# Swapping side chains on an antibody against toxin CcdB

The target, toxin CcdB from Acetobacteraceae: MQHDLFANPSRRSRPLYPLIVALQANIVGGESEMIAPLTPVTPGTPITRLLPIVEHGGGRYAVMFPLMTNLSARLLRHPVGSIAHYRDDLTRALDWLFFGI

The starting antibody Fv, with VH and VL each numbered sequentially: VH: EVQLVESGGGLVQPGGSLRLSCVASGFTVGSNNMNWVRQAPGKGLEWLSYIDKDLGDKYYADSVKGRFTISRDNAKNSMYLQMNSLRAEDTAVYYCVRRDDNLFSVSENDQNESWGQGTLVTVSS VL: DIVMTQSPLSLPVTPGEPASISCRSSQSVIYLAYNLLDWYLQKPGQSPQLLIYLAILHASGVPDRFSGSGSGTDFTLKISRVEAEDVGVYYCMQGRSGNTFGQGTRLEIK

Here is the predicted structure of the unmutated complex.
Amino acid sequence: MQHDLFANPSRRSRPLYPLIVALQANIVGGESEMIAPLTPVTPGTPITRLLPIVEHGGGRYAVMFPLMTNLSARLLRHPVGSIAHYRDDLTRALDWLFFGI
Amino acid sequence: EVQLVESGGGLVQPGGSLRLSCVASGFTVGSNNMNWVRQAPGKGLEWLSYIDKDLGDKYYADSVKGRFTISRDNAKNSMYLQMNSLRAEDTAVYYCVRRDDNLFSVSENDQNESWGQGTLVTVSS
Amino acid sequence: DIVMTQSPLSLPVTPGEPASISCRSSQSVIYLAYNLLDWYLQKPGQSPQLLIYLAILHASGVPDRFSGSGSGTDFTLKISRVEAEDVGVYYCMQGRSGNTFGQGTRLEIK
């Protein structure tokens, strides 16, 4: 589901990226989903449109668009929230990443 | 089980050439970043070269650039280091290294990096 | 090119006591808010093994007594309680511009 948050299924990177967000439009479907990881904001976190800041569960996170990847859709079963209300920020990050605008 | 076996080391005279091989099992060479690292006797580590899994881009340390060439043969699941114009300071144990940089792997075999046992190259008159 | 400097170069430690190894880079190793800084251990007679990557993440099978910290140019590897099997040479390595090792820190018991 687009803009749903999930716990990162990878134990390898979960300490850095506790959450991931699904980015594909729901109509696309398929066996894989495009995702971006989320990391807690720290004083060293760059301020850039590629890293939109969102709030979830009382914490602040940067959405790491340059680290977009795909995962098996079967791993995305239990959403823990949604950042759909940040759609404009998420769209601007994608426009910047792909089109430089 | 992941294994990396280096071969082709030995004694060679200065100015000579040698070709190292790394045969992999338990993973696909073409799907991993593959690397050569060396360690001179009693000395530290030097990362010499790598070949990127995606575009096959190659990196060489300044100490070996122009003299060493990394290559791979995906059909034989092998990686090679061609060493030309060898010098005494190239005397070292040479390690083949596999690196998996997928931060979102969910594999039960969650190894980030695998090293071979090394092969000794001695460059001496 | 990025130069990596480790301190100390030799570290004798009593078993059960903590140990700390410093690594400094000549330039920032930050990429996308995270540090391209890895730690390796080479035990006597063995190939090097990855301990910590991205400054803080444990490689597979690495005990919790090892921890990495730091950011930008200053990094630390800590061992909360040194054990006999921790003996060897520890290397930091940056991956931001090529791959460059520090000089190594030899950890010894007593």

All structures and binding outcomes here were predicted by computer, not measured in an experiment.

## Trial 1: VH L103I and D110E

In silico, VH L103I with D110E lowered affinity relative to the starting design. VH Leu103 had made backbone hydrogen bonds to CcdB's Ser10 and Ser13, and VH Asp110 a salt bridge with its Arg12. The variant could not be placed reliably on the target, so the cost of these conservative swaps went unexplained.

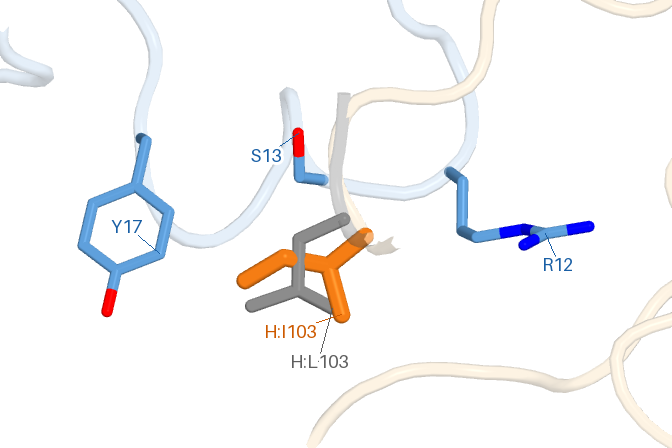
VH L103I near CcdB's Arg12, Ser13 and Tyr17, with the old side chain gray, the new one orange and target residues blue. In every panel, a dashed line is a polar contact in that particular model; only those that persist from model to model count as bonds in the text.

## Trial 2: VL L54I and L57V

Introducing VL L54I and L57V brought a steep decline in predicted binding from the start. Both CDR-L2 leucines had rested against CcdB's Leu16, with VL Leu57 also reaching its Pro15. No trustworthy pose emerged, but side chains that branch nearer the backbone may fit this hydrophobic patch poorly.

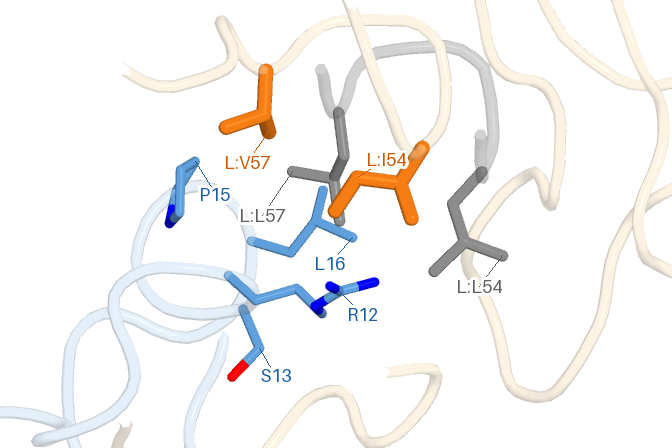
VL L54I and L57V beside CcdB's Arg12, Ser13, Pro15 and Leu16.

## Trial 3: VH F104M and N112R, VL L54E

Given VH F104M and N112R plus VL L54E, the variant was expected to fall short of the starting design. In CDR-H3, Phe104 had nestled among CcdB's Asn8, Tyr17, Pro37 and Thr69, while VH Asn112 only grazed target Arg12. The new pose was uncertain. Losing the ring could have hurt, as could putting a charge where VL Leu54 had met target Leu16.

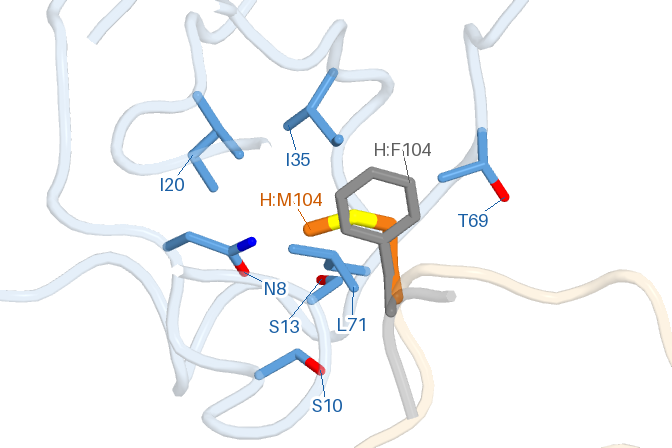
VH F104M with target residues including Asn8, Ile20, Ile35 and Thr69.

## Trial 4: VH F104L and D110E

Computationally, the binder carrying VH F104L and D110E bound far less well than the start. Leucine lacks the flat face that phenylalanine had offered CcdB's Tyr17 and Pro37, and glutamate lengthened the salt-bridge partner of target Arg12. Either might have spoiled the fit, but the pose was too uncertain to tell.

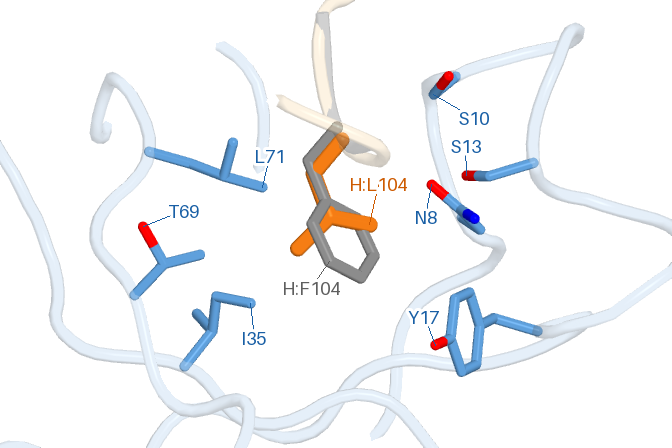
VH F104L near CcdB's Asn8, Tyr17, Ile35 and Thr69.

## Trial 5: VL I30L and Y34Q

In silico, VL I30L with Y34Q raised affinity, and this variant became the current lead. In CDR-L1, Tyr34 had leaned on CcdB's Leu16 and Tyr17. Glutamine instead hydrogen-bonded to that Tyr17 and lay against target Leu67. VL Leu30 brushed target Gly44, where isoleucine had made no lasting contact.

An amide suits a tyrosine partner and may have helped, though neither swap was tested alone. The gain came despite VH Asp100 and Gln111 losing their backbone hydrogen bonds to target Arg12.

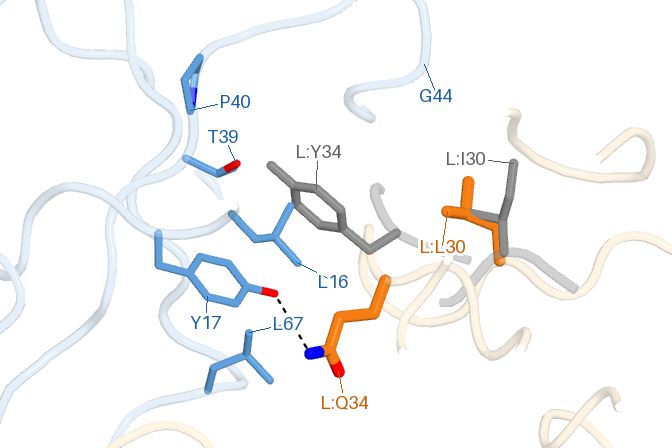
VL Y34Q and I30L with CcdB's Leu16, Tyr17, Gly44 and Leu67.

## Trial 6: VH N102S, VL L54F

Introducing VH N102S and VL L54F sent predicted binding far below the current lead's. The serine kept the backbone hydrogen bond to CcdB's Arg12, and the phenylalanine still met its Leu16. The ring may have been too bulky, but the contacts did not explain the drop.

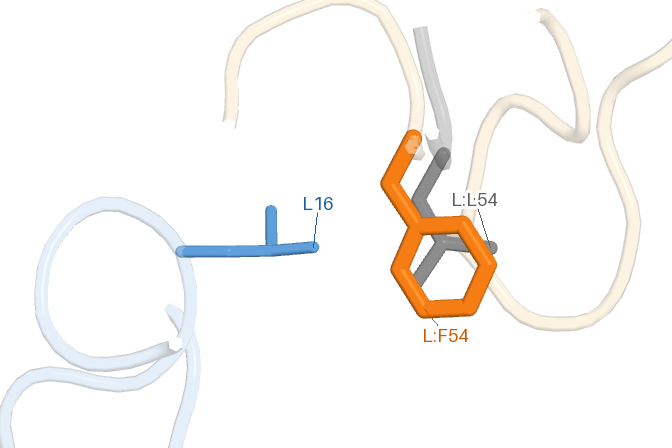
VL L54F beside CcdB's Leu16.

## Trial 7: VH S105P and V106L, VL Q34L

Given VH S105P and V106L plus VL Q34L, the variant was expected to surpass the current lead, and all three swaps were carried forward. VH Ser105 had made a backbone hydrogen bond to CcdB's Ser10, whereas proline bonded to and pressed against its Ser13. VH Leu106 reached target Leu71, where valine had touched Pro9. VL Leu34 gave up glutamine's hydrogen bond and settled against target Leu16, Tyr17 and Met64.

Nearby, VH Leu103 gained contacts with CcdB's Tyr17 and Leu67, and VH Phe104 with its Ile35, while VH Asp100 and Asn102 lost polar links to target Arg12. Better hydrophobic packing apparently outweighed those losses.

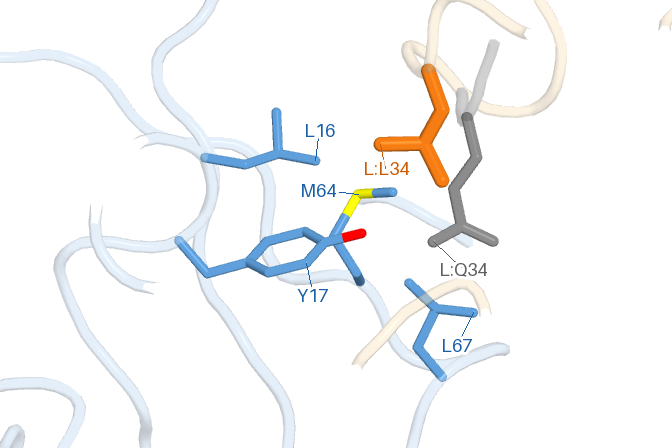
VL Q34L among CcdB's Leu16, Tyr17, Met64 and Leu67.

## Trial 8: VH L103W and E108D

Computationally, the binder carrying VH L103W and E108D bound comparably to the current lead, which stayed in place. Like leucine, tryptophan made a backbone hydrogen bond to CcdB's Tyr17 and touched its Leu67. The shorter acid at VH 108 moved its salt bridge from target Arg12 to Arg11 while still hydrogen-bonding to Arg12, plausibly an even trade.

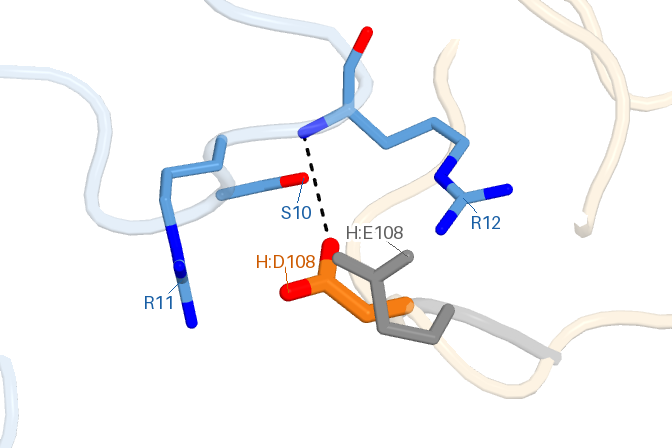
VH E108D near CcdB's Ser10, Arg11 and Arg12.

## Trial 9: VH L55R and D101L

In silico, VH L55R with D101L raised affinity, and both joined the current lead. Neither position, in CDR-H2 and CDR-H3 respectively, held a stable target contact before or after. Elsewhere, VH Ser107 gained a backbone hydrogen bond to CcdB's Arg12, while VL Leu34 left target Leu16 and VL Leu57 left target Pro15. An indirect effect on loop shape was possible, but the contacts offered no clear cause.

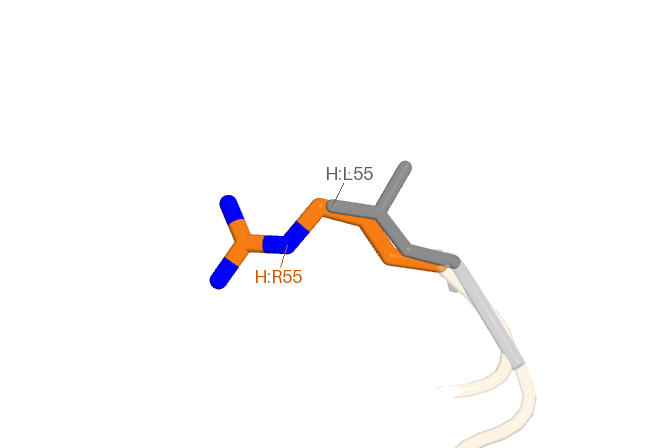
VH L55R, with the old binder laid onto the new pose and no target residue close enough to draw.

## Trial 10: VL L57N and S60A

Introducing VL L57N and S60A produced a large decline in predicted binding. VL Leu57 had covered CcdB's Ser13 and Leu16, but asparagine kept only Leu16. VL 60 skimmed target Arg12 either way, and VH Ser107 lost its bond to that arginine. A polar amide was probably a poor partner for the target's leucine.

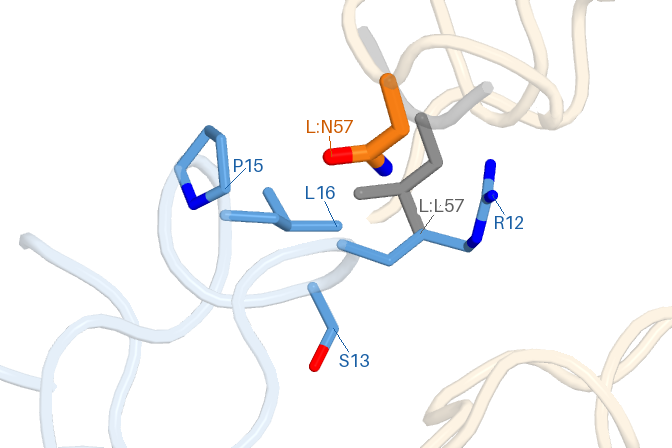
VL L57N beside CcdB's Arg12, Ser13, Pro15 and Leu16.

## Trial 11: VH F104S and P105V, VL L57F

Given VH F104S and P105V plus VL L57F, the variant was expected to fall far short of the current lead. VH Phe104 had filled the space among CcdB's Tyr17, Ile35, Pro37, Leu67 and Thr69, whereas serine scarcely reached Ser13 and Tyr17. The pose shifted, with VH Val105 moving onto target Tyr17, Ile35 and Pro37, and VL Phe57 lying on target Pro15 and Leu16. Valine seemed an inadequate stand-in for the missing ring.

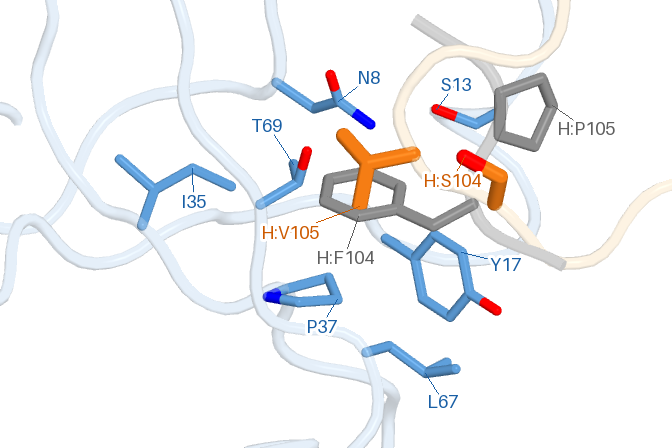
VH F104S and P105V with CcdB's Ser13, Tyr17, Ile35 and Pro37.

## Trial 12: VH F104R, VL L32I and A59V

Computationally, the binder carrying VH F104R with VL L32I and A59V bound much less well than the current lead. Arginine held none of phenylalanine's contacts, probably because burying a charge in that largely nonpolar pocket is costly. VL 32 moved from CcdB's Leu51 to its Pro66 and Leu67, while VL 59 stayed at the fringe of target Arg12.

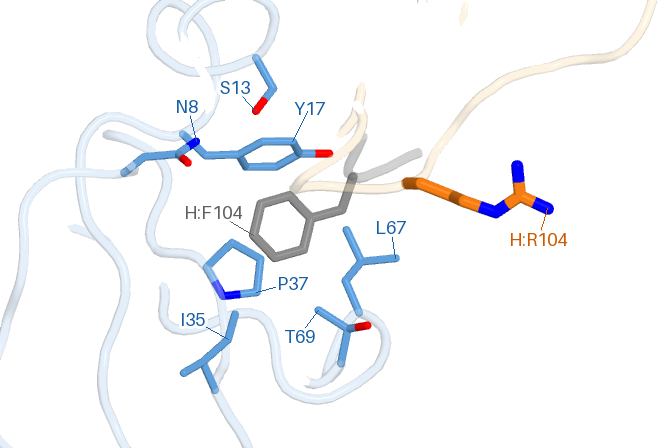
VH F104R with CcdB's Tyr17, Ile35, Pro37, Leu67 and Thr69.

## Trial 13: VH L106Y, VL L32Y

In silico, VH L106Y with VL L32Y sharply lowered affinity. VH Tyr106 kept leucine's contact with CcdB's Leu71 and added Pro9, Ser10 and Leu75. VL Tyr32 kept target Leu51 and added Leu50 and Pro66. The broader footprint did not explain the loss, though the larger, hydroxyl-bearing rings may have been hard to accommodate.

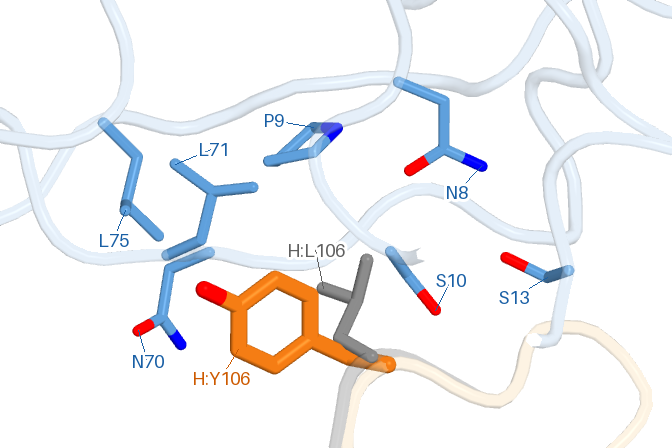
VH L106Y among CcdB's Pro9, Ser10, Leu71 and Leu75.

## Trial 14: VH D110E, VL L34W

Introducing VH D110E and VL L34W brought a decline in predicted binding. Glutamate formed a salt bridge with CcdB's Arg12, which aspartate had only grazed. Leucine had rested on target Tyr17 and Met64; tryptophan hydrogen-bonded to Tyr17 and met Met64 and Leu67. These contacts looked favorable and left the result unexplained.

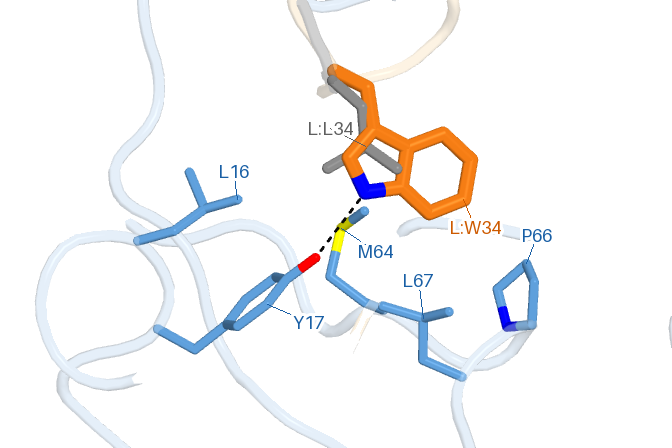
VL L34W near CcdB's Tyr17, Met64 and Leu67.

## Trial 15: VH L103I and F104M

Given VH L103I and F104M, the variant was expected to trail the current lead by a wide margin. Isoleucine preserved leucine's contacts with CcdB's Tyr17 and Leu67. Methionine still touched target Tyr17, Pro37 and Thr69 but lost Ile35 and Leu67, suggesting that a flexible chain filled the pocket less well than a ring.

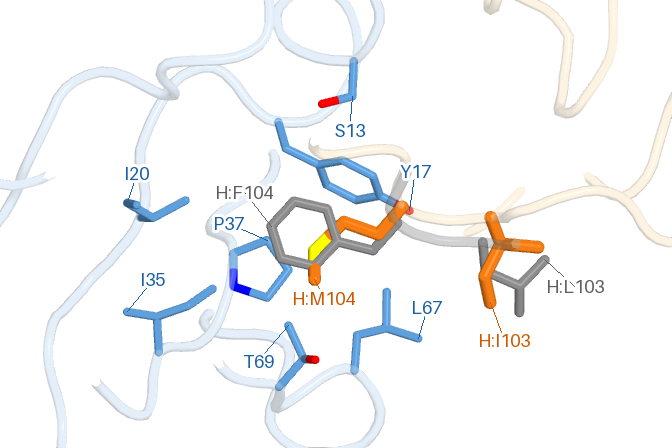
VH L103I and F104M with CcdB's Tyr17, Ile35, Pro37, Leu67 and Thr69.

## What CcdB wants from a binder

The best design came from trial 9 and was predicted to bind far better than the start, with a confidently modelled interface. It carried VH L55R, D101L, S105P and V106L, plus VL I30L and Y34L.

Its sequence: VH: EVQLVESGGGLVQPGGSLRLSCVASGFTVGSNNMNWVRQAPGKGLEWLSYIDKDRGDKYYADSVKGRFTISRDNAKNSMYLQMNSLRAEDTAVYYCVRRDLNLFPLSENDQNESWGQGTLVTVSS VL: DIVMTQSPLSLPVTPGEPASISCRSSQSVLYLALNLLDWYLQKPGQSPQLLIYLAILHASGVPDRFSGSGSGTDFTLKISRVEAEDVGVYYCMQGRSGNTFGQGTRLEIK

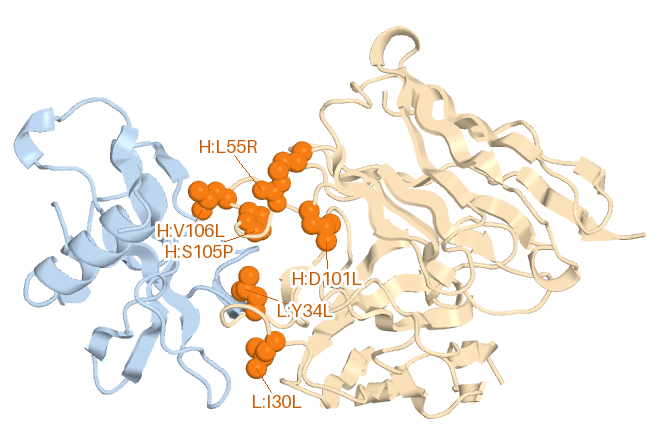
The final complex, with CcdB pale blue, the antibody pale orange and side chains that differ from the start as orange spheres.

Because swaps always came in groups, preferences at single positions are inferences. In VH, the predictions favored Phe104 in the pocket formed by CcdB's Tyr17, Ile35, Pro37, Leu67 and Thr69, and every variant replacing it fared worse. Around it, they favored leucine at VH 103 against target Leu67 (tryptophan was tolerated), proline at VH 105 against target Ser13, and leucine at VH 106 against target Leu71.

In VL, they favored medium-sized aliphatic side chains: Leu54, Ile56 and Leu57 around CcdB's Leu16, Leu34 against its Tyr17 and Met64, and Leu30 and Leu32 by its Gly44 and Leu51. Target Arg12 was held by backbone hydrogen bonds from VH Ser107 and VL His58, and a salt bridge to it was no guarantee of improvement.

The predictions argued against polar or charged side chains in the phenylalanine pocket or beside target Leu16, and against aromatic replacements for the leucines at VH 106 and VL 32, 34, 54 and 57. Overall, they favored a close hydrophobic fit, edged with backbone hydrogen bonds, over simply touching more of the target.